Interviewer: This site on a Streptococcus GNAT family acetyltransferase mixes oily side chains, backbone groups that need hydrogen bonds, and charges that favor water. How does a 71-residue minibinder satisfy all three?

The target is: MESLANDLVDCPPGKELSDKYFLGFWDKERLVAILDLIDGYPTEDTAYIGLFMVDSRLAGQGLGSKIIAELLSQLATHFKKVRLGYVESNPQASHFWSKVGFCPTGEVKELAGKTIVIAEYALDEY

The starting binder is: MKIKSIYLVEVRIRRVDEDTYKLEMDFEDLDGDSFYVSFEVESKEDAKEIFKKIAKAADEKRKEKKSDLWR

Backbone model:
């Protein structure tokens, strides 16, 4: 299995550990994915995904898309946007996030010798 | 599908064959229930990088002990 979101943000200025969540996703009794979330970064109406990993035996079966769709549904009651970064040179990540509806903002970061594409999903446009 | 806060209890990196490593992790939720998950990665360097990211995120959350993102 490969990480689909790979821009783990440390506690940036103005954010505390209480703003960070490490989440598990269960399909019945099985833990199938893990995700790092920051509440209110870079703005209070934005949730940021720092890490998203799905069990590799379930990759390619649409499970990641189902997980993100469920997460987005639950975030929509508290946030207006979801924001993340993925490694530019990872075509699986680029394809995945585009397919679920994330759009590159045009921003990029350089991190550990890799280029990170920043993308967002607007939660309140439906 | 159920979504809950989890905490990293232990991580182990184990070589499975020449080019394959297994990243084995034990997690807990706030109720104290334990969960196991493992990932296969194709290099030791990737396994170390992923471990650092997960440990950092999980350790930071454990200190705060939050149960849900939205209340």
């Amino acid at each position: 299995m490969e990480s689909l979101a790979n821009d783990l943000v440390d506690c940036p200025p103005g954010k505390e550990l209480s703003d960070k969540y490490f989440l598990g996703f269960w399909d019945k009794e099985r833990l199938v994915a893990i995700l790092d979330l920051i509440d209110g970064y870079p703005t209070e109406d934005t949730a940021y995904i720092g890490l998203f990993m799905v069990d590799s035996r379930l990759a390619g079966q649409g499970l990641g898309s189902k997980i993100i769709a469920e997460l987005l549904s639950q975030l929509a009651t508290h946030f207006k946007k979801v924001r993340l970064g993925y490694v530019e040179s990872n075509p699986q990540a680029s394809h995945f996030w585009s397919k679920v509806g994330f759009c590159p903002t045009g921003e990029v970061k350089e991190l550990a010798g890799k280029t990170i594409v920043i993308a967002e999903y607007a939660l309140d446009e439906y | 599908m159920k979504i809950k806060s989890i905490y990293l209890v232990e991580v182990r990196i184990r070589r499975v064959d020449e080019d394959t490593y297994k990243l084995e992790m034990d997690f807990e939720d706030l109720d104290g229930d334990s969960f196991y998950v493992s990932f296969e990665v194709e290099s030791k360097e990737d396994a170390k990088e992923i471990f650092k990211k997960i440990a950092k995120a999980a350790d930071e959350k454990r200190k705060e002990k939050k149960s849900d993102l939205w209340r």

Designer: All structures and outcomes here are computed, with no experiment behind them. Each candidate is compared with the current lead and replaces it only by ranking higher.

Interviewer: What does S38→V do, on the binder's fourth strand?

Designer: It ranks higher and becomes the current lead. Serine has no lasting contact, whereas valine rests against target R57 and its backbone hydrogen-bonds to target D55 and S56. Valine favors strands, so it may steady that backbone.

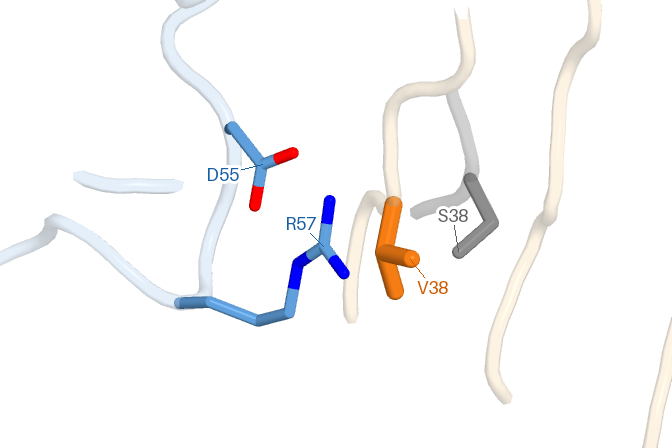
S38→V with target D55 and R57, showing the old side chain in gray, the new in orange and target residues in blue. In every panel, a dashed line is a polar contact in that particular model; the discussion ignores those that don't recur across predictions.

Interviewer: And A57→Y, in the helix?

Designer: The predicted effect is negative. Alanine nestles against target L8 and F22. Tyrosine reaches target L17, K20, Y21 and F22, adding hydrogen bonds, but binder E60 loses its salt bridge to target K20, and binder E64 its bond to target S18. The ring probably displaces its neighbors.

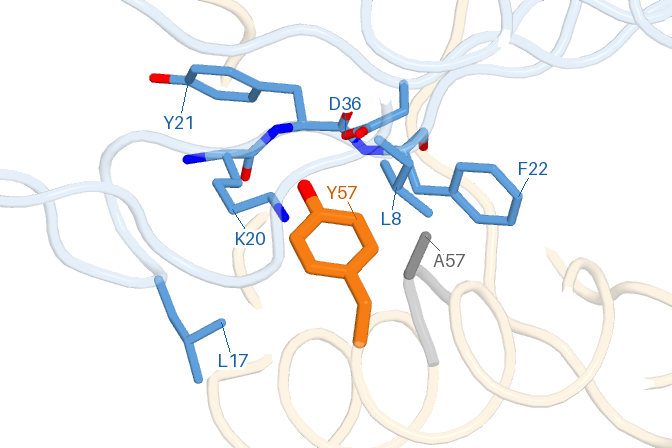
A57→Y with target L8, L17, K20, Y21, F22 and D36.

Interviewer: How about S5→V in the first strand, with W70→T in the tail?

Designer: That ranks far lower. Position 5 only grazes the target either way. Tryptophan covers target L23, L37, L71, L75, H78 and F79, while threonine holds none of them, so abandoning this largely hydrophobic patch is the likely cause.

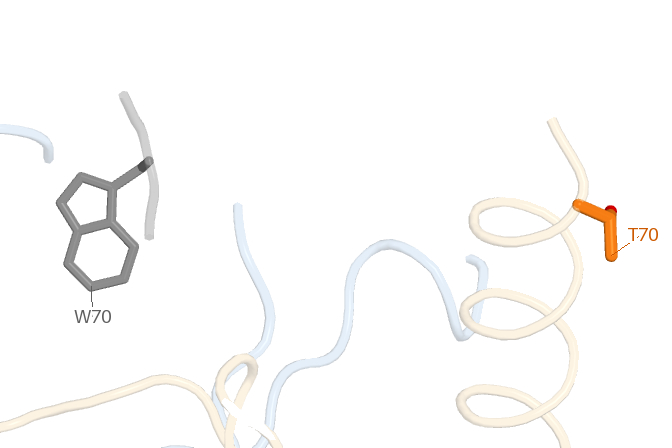
W70→T, with the old binder overlaid on the new pose and no target residue near enough to draw.

Interviewer: What about K61→A in the helix and D68→K in the tail?

Designer: The pair is superior by the score, and both carry forward. Lysine 61 hydrogen-bonds to the backbone of target L17 and K20; alanine instead lies against target Y21 and F22. A methyl group may suit those rings. Binder K68 makes no stable contact, but its contribution cannot be separated.

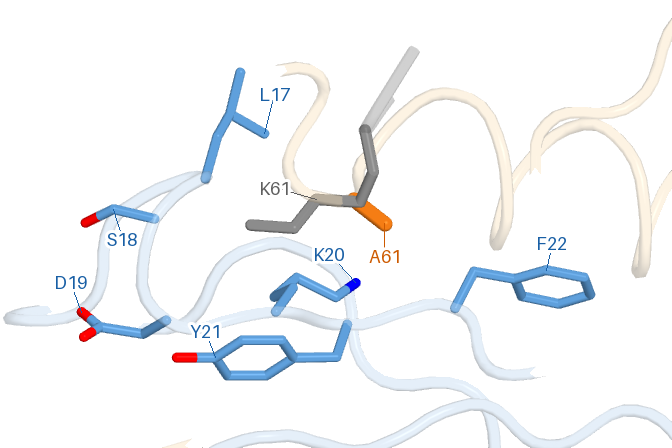
K61→A with target L17 through F22.

Interviewer: And F35→H, on the fourth strand, with W70→F?

Designer: The predicted effect is neutral. Histidine keeps the contacts with target W26 and L31, adding a hydrogen bond to the former. Phenylalanine covers less than tryptophan but still meets target L37 and L71, so a smaller ring may suffice.

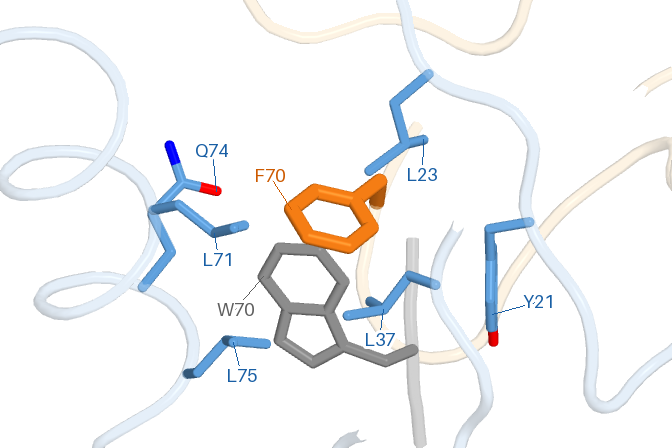
W70→F, old binder overlaid on the new pose, with target L23, L37, L71 and Q74.

Interviewer: What follows from F39→I, on that strand, plus A61→L?

Designer: The candidate is far inferior by the score. Phenylalanine spans target M1, I34, M53, V54 and D55; isoleucine retains only M53. Leucine 61 loses target Y21, and other helix contacts disappear, perhaps through crowding. Either mutation could be responsible.

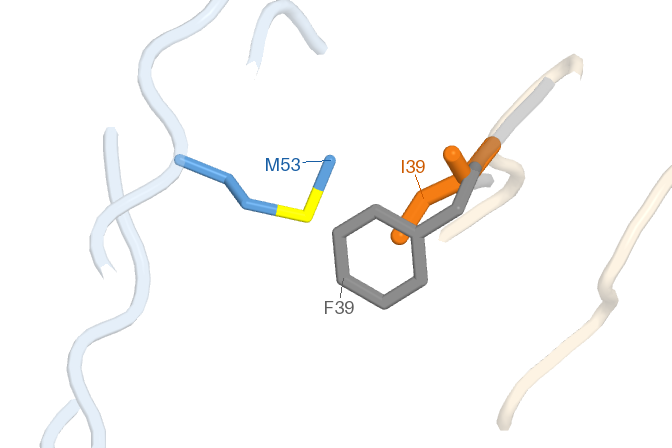
F39→I, old binder overlaid on the new pose, with target M53.

Interviewer: Suppose F39→I comes with E64→G and W70→F in the tail?

Designer: The predicted effect is strongly negative. Isoleucine again keeps only target M53, and phenylalanine 70 lets go of target L37, H78 and F79. Binder E64 has no firm contact to lose, though glycine may loosen the tail. Reduced packing at two sites plausibly adds up.

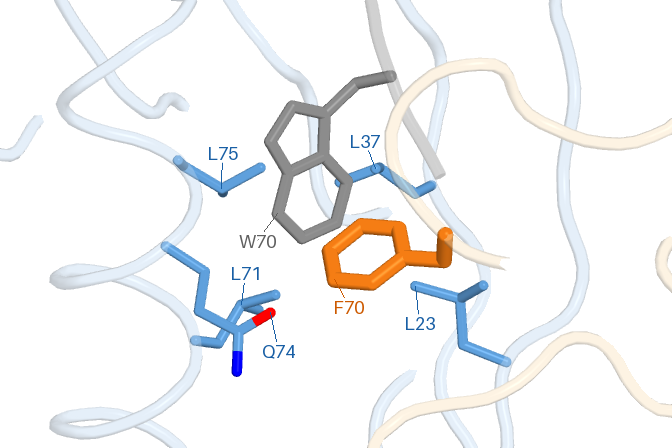
W70→F, old binder overlaid on the new pose, with target L23, L71, Q74 and L75.

Interviewer: And F35→Y with I50→L in the helix?

Designer: They rank about level with the current lead. Tyrosine still lies on target W26 and L31, and leucine on target M53, so both preserve the existing kind of contact.

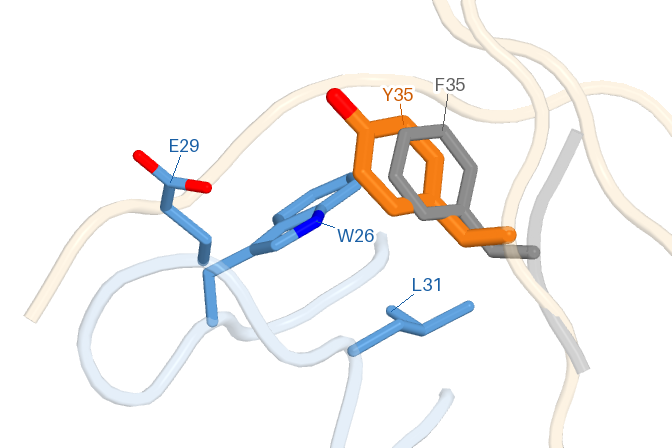
F35→Y with target W26, E29 and L31.

Interviewer: What of the strand mutations K2→Q and E40→L, together with A57→M?

Designer: This candidate ranks lower. Positions 2 and 40 keep their backbone hydrogen bonds. Methionine adds target L8 and L51 to alanine's contacts, but binder I54 loses target M53 and binder A61 loses target Y21. As with tyrosine, bulk at 57 may unseat the helix.

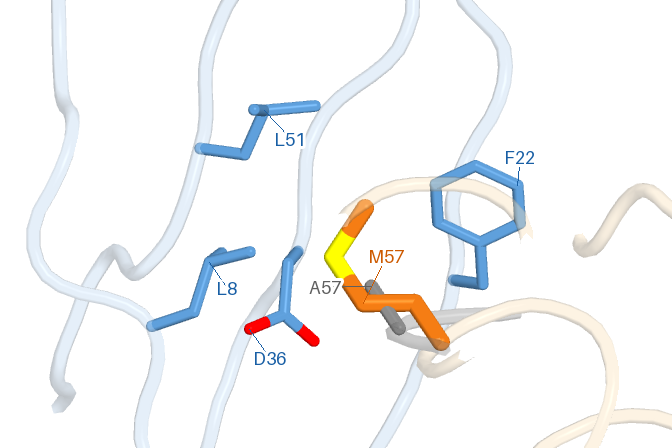
A57→M with target L8, F22, D36 and L51.

Interviewer: How do S5→N and V37→L in the strands fare with A58→S in the helix?

Designer: The predicted effect is positive, and all three enter the current lead. Valine touches only target L31; leucine also reaches target V32, A33 and D55, although binder F39 now retains only target M53. Position 5 stays marginal, and 58 stays against target F22. No single mutation can claim the gain.

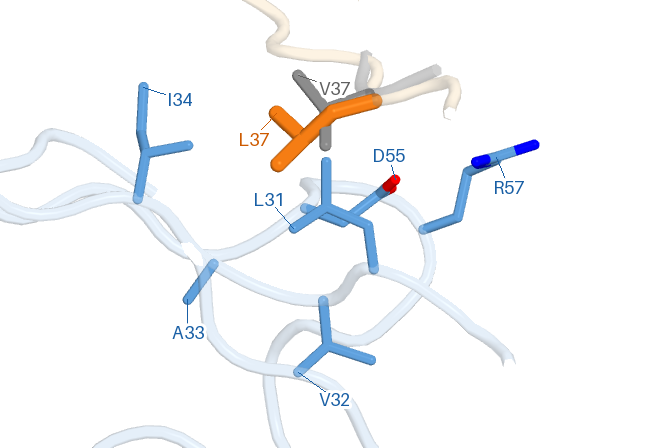
V37→L with target L31, V32, A33 and D55.

Interviewer: And L37→A alone?

Designer: The rank is essentially unchanged. Alanine gives up leucine's packing, while binder F39 recovers target I34, V54 and D55. The two positions appear to compensate for each other.

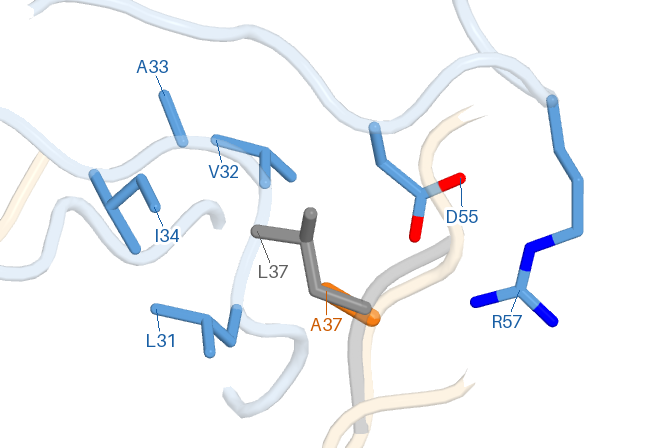
L37→A with target L31, V32, A33 and D55.

Interviewer: What about Y36→E, on the fourth strand, with W70→F?

Designer: It is about equal by the score. Tyrosine's packing against target R57 becomes a salt bridge, apparently a fair exchange. Phenylalanine 70 holds a smaller patch, target Y21, L23 and L75.

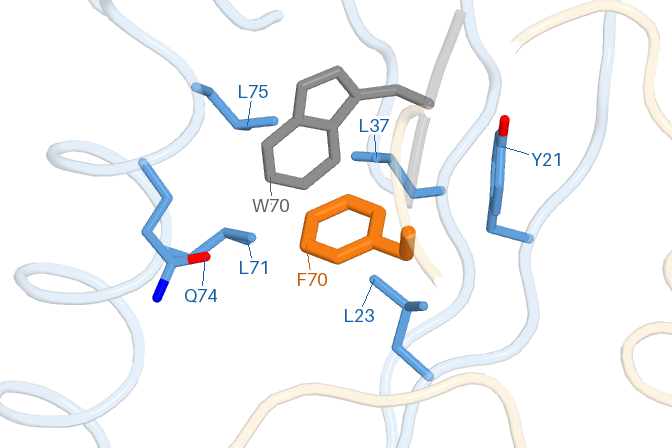
W70→F, old binder overlaid on the new pose, with target Y21, L23 and L75.

Interviewer: And K4→R in the first strand, F39→I, and K53→R in the helix?

Designer: Together they leave the rank about the same. Position 4 keeps its backbone bond to target G24. Lysine 53 scarcely reaches target N6, while arginine bonds to the backbone of target L8 and G50. Isoleucine may cost little now because binder F39 already touches only target M53, or arginine may offset a loss.

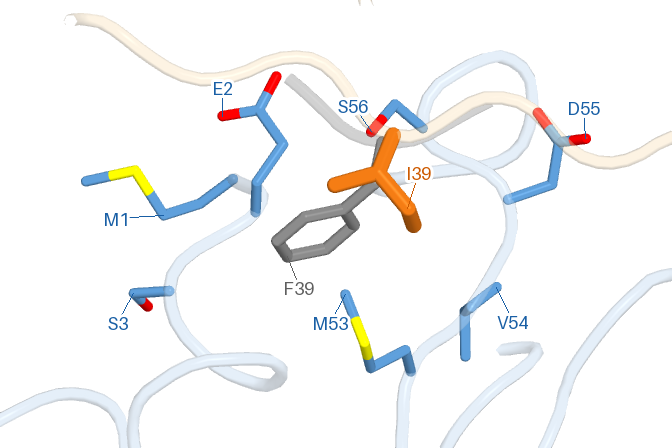
F39→I with target M1, M53, V54 and D55.

Interviewer: What happens with A61→E and W70→F?

Designer: The pair is inferior by the score. Glutamate stays against target Y21 and F22 and bonds to the latter's backbone, but binder K66 loses target S18, K20 and Y21. Phenylalanine again covers less, yet is tolerated in two other candidates, so I suspect the larger, charged residue at 61.

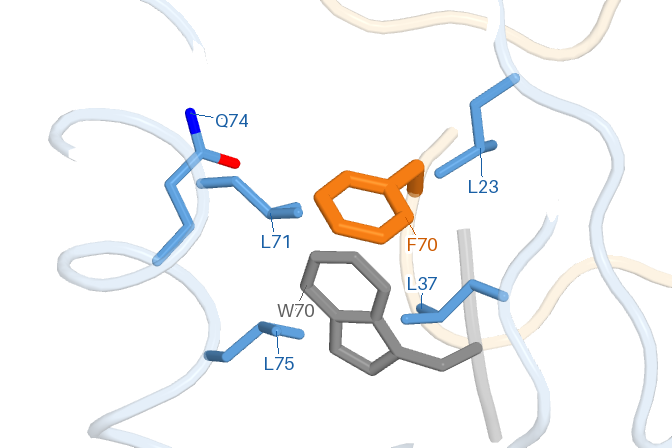
W70→F, old binder overlaid on the new pose, with target L23, L71 and Q74.

Interviewer: And L37→R, with E60→G in the helix and K68→F in the tail?

Designer: That ranks much lower, and the pose shifts. Arginine trades target V32 and A33 for a salt bridge to target D55, but sits near the like-charged target R57. Glycine forfeits the salt bridge to target K20 and may weaken the helix. Phenylalanine's new contact with target H78 apparently cannot compensate.

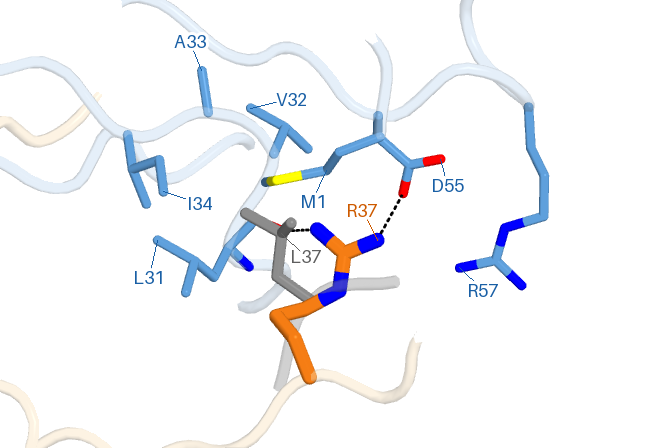
L37→R with target L31, V32, A33, D55 and R57.

Interviewer: How about M1→I and I3→V at the amino end, plus A61→P?

Designer: The predicted effect is sharply negative. Isoleucine keeps target F25 and I67, but the shorter valine loses target L71. Proline loses alanine's hold on target Y21 and F22 and, lacking a backbone NH, may distort the helix. Their shares remain unresolved.

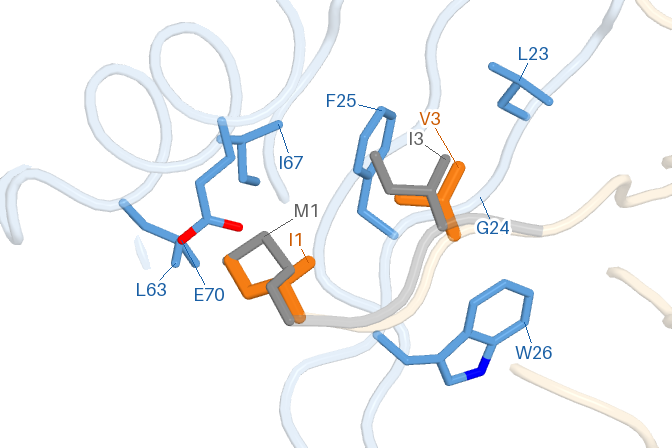
M1→I and I3→V with target L23, F25 and I67.

Interviewer: What does I50→T do?

Designer: It ranks alongside the current lead. Threonine touches target M53 as isoleucine does, suggesting this position accepts some polarity.

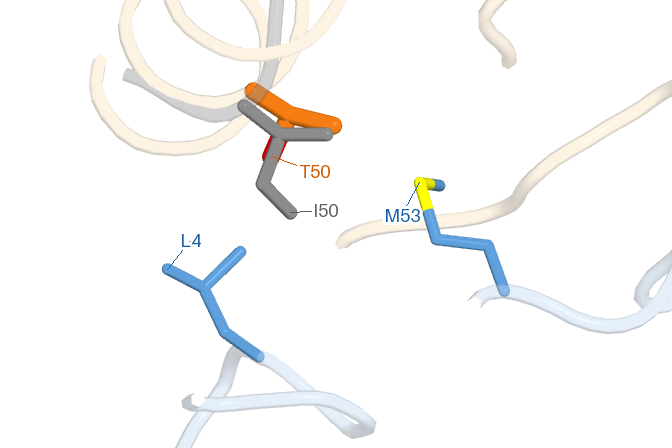
I50→T with target L4 and M53.

Interviewer: And Y36→E with the helix mutations I54→V and K63→R?

Designer: The predicted effect is negligible. Glutamate again pairs with target R57, and position 63 stays on target L17. Valine keeps target I34 but loses target F22 and M53; the contacts don't explain why that is tolerated.

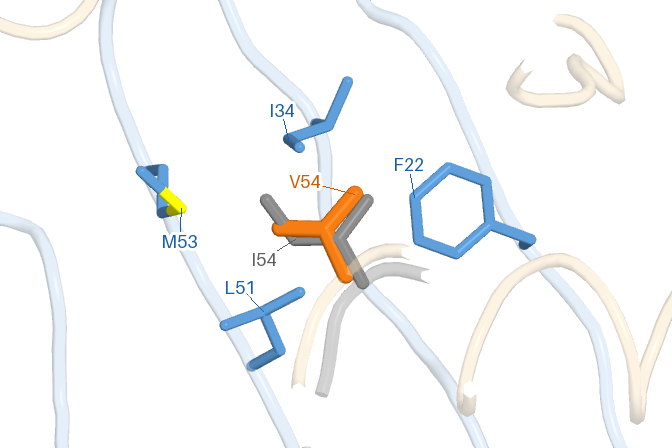
I54→V with target F22, I34, L51 and M53.

Interviewer: Which design is best overall?

Designer: The current lead, carrying S5→N, V37→L, S38→V, A58→S, K61→A and D68→K. It ranks far higher than the start, with a confidently predicted interface.

Its sequence is: MKIKNIYLVEVRIRRVDEDTYKLEMDFEDLDGDSFYLVFEVESKEDAKEIFKKIAKASDEARKEKKSKLWR

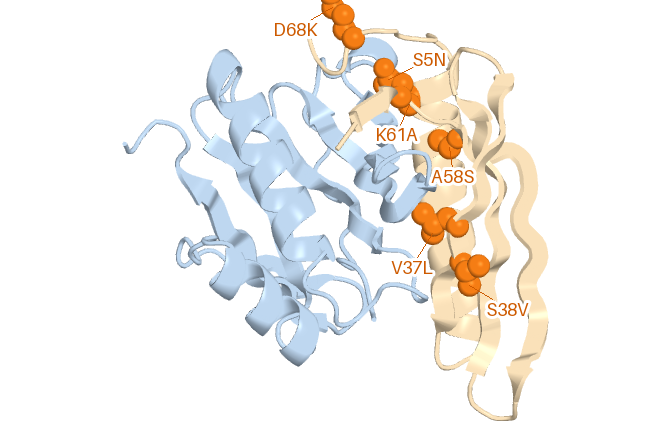
The final complex, with the target pale blue, the binder pale orange and side chains that differ from the start as orange spheres.

Interviewer: So what does this target want from a binder?

Designer: The predictions favor backbone pairing flanked by hydrophobic packing. Binder positions 2, 4 and 6 pair with target W26, G24 and F22, while valine at 38 bonds to target D55 and S56. Binder 37 and 39 seem to share a packing role suited to nonpolar side chains. Position 70 wants an aromatic ring for the patch around target L71 and L75, and alanine fares best at 57 and 61, facing target F22. Positions 35, 36 and 50 tolerate some variety.

The predictions argue against bulk at 57. Less certainly, since these come in combinations, they disfavor threonine at 70, arginine at 37, glycine at 60, shrinking F39 while it packs broadly, and large, charged or helix-breaking residues at 61.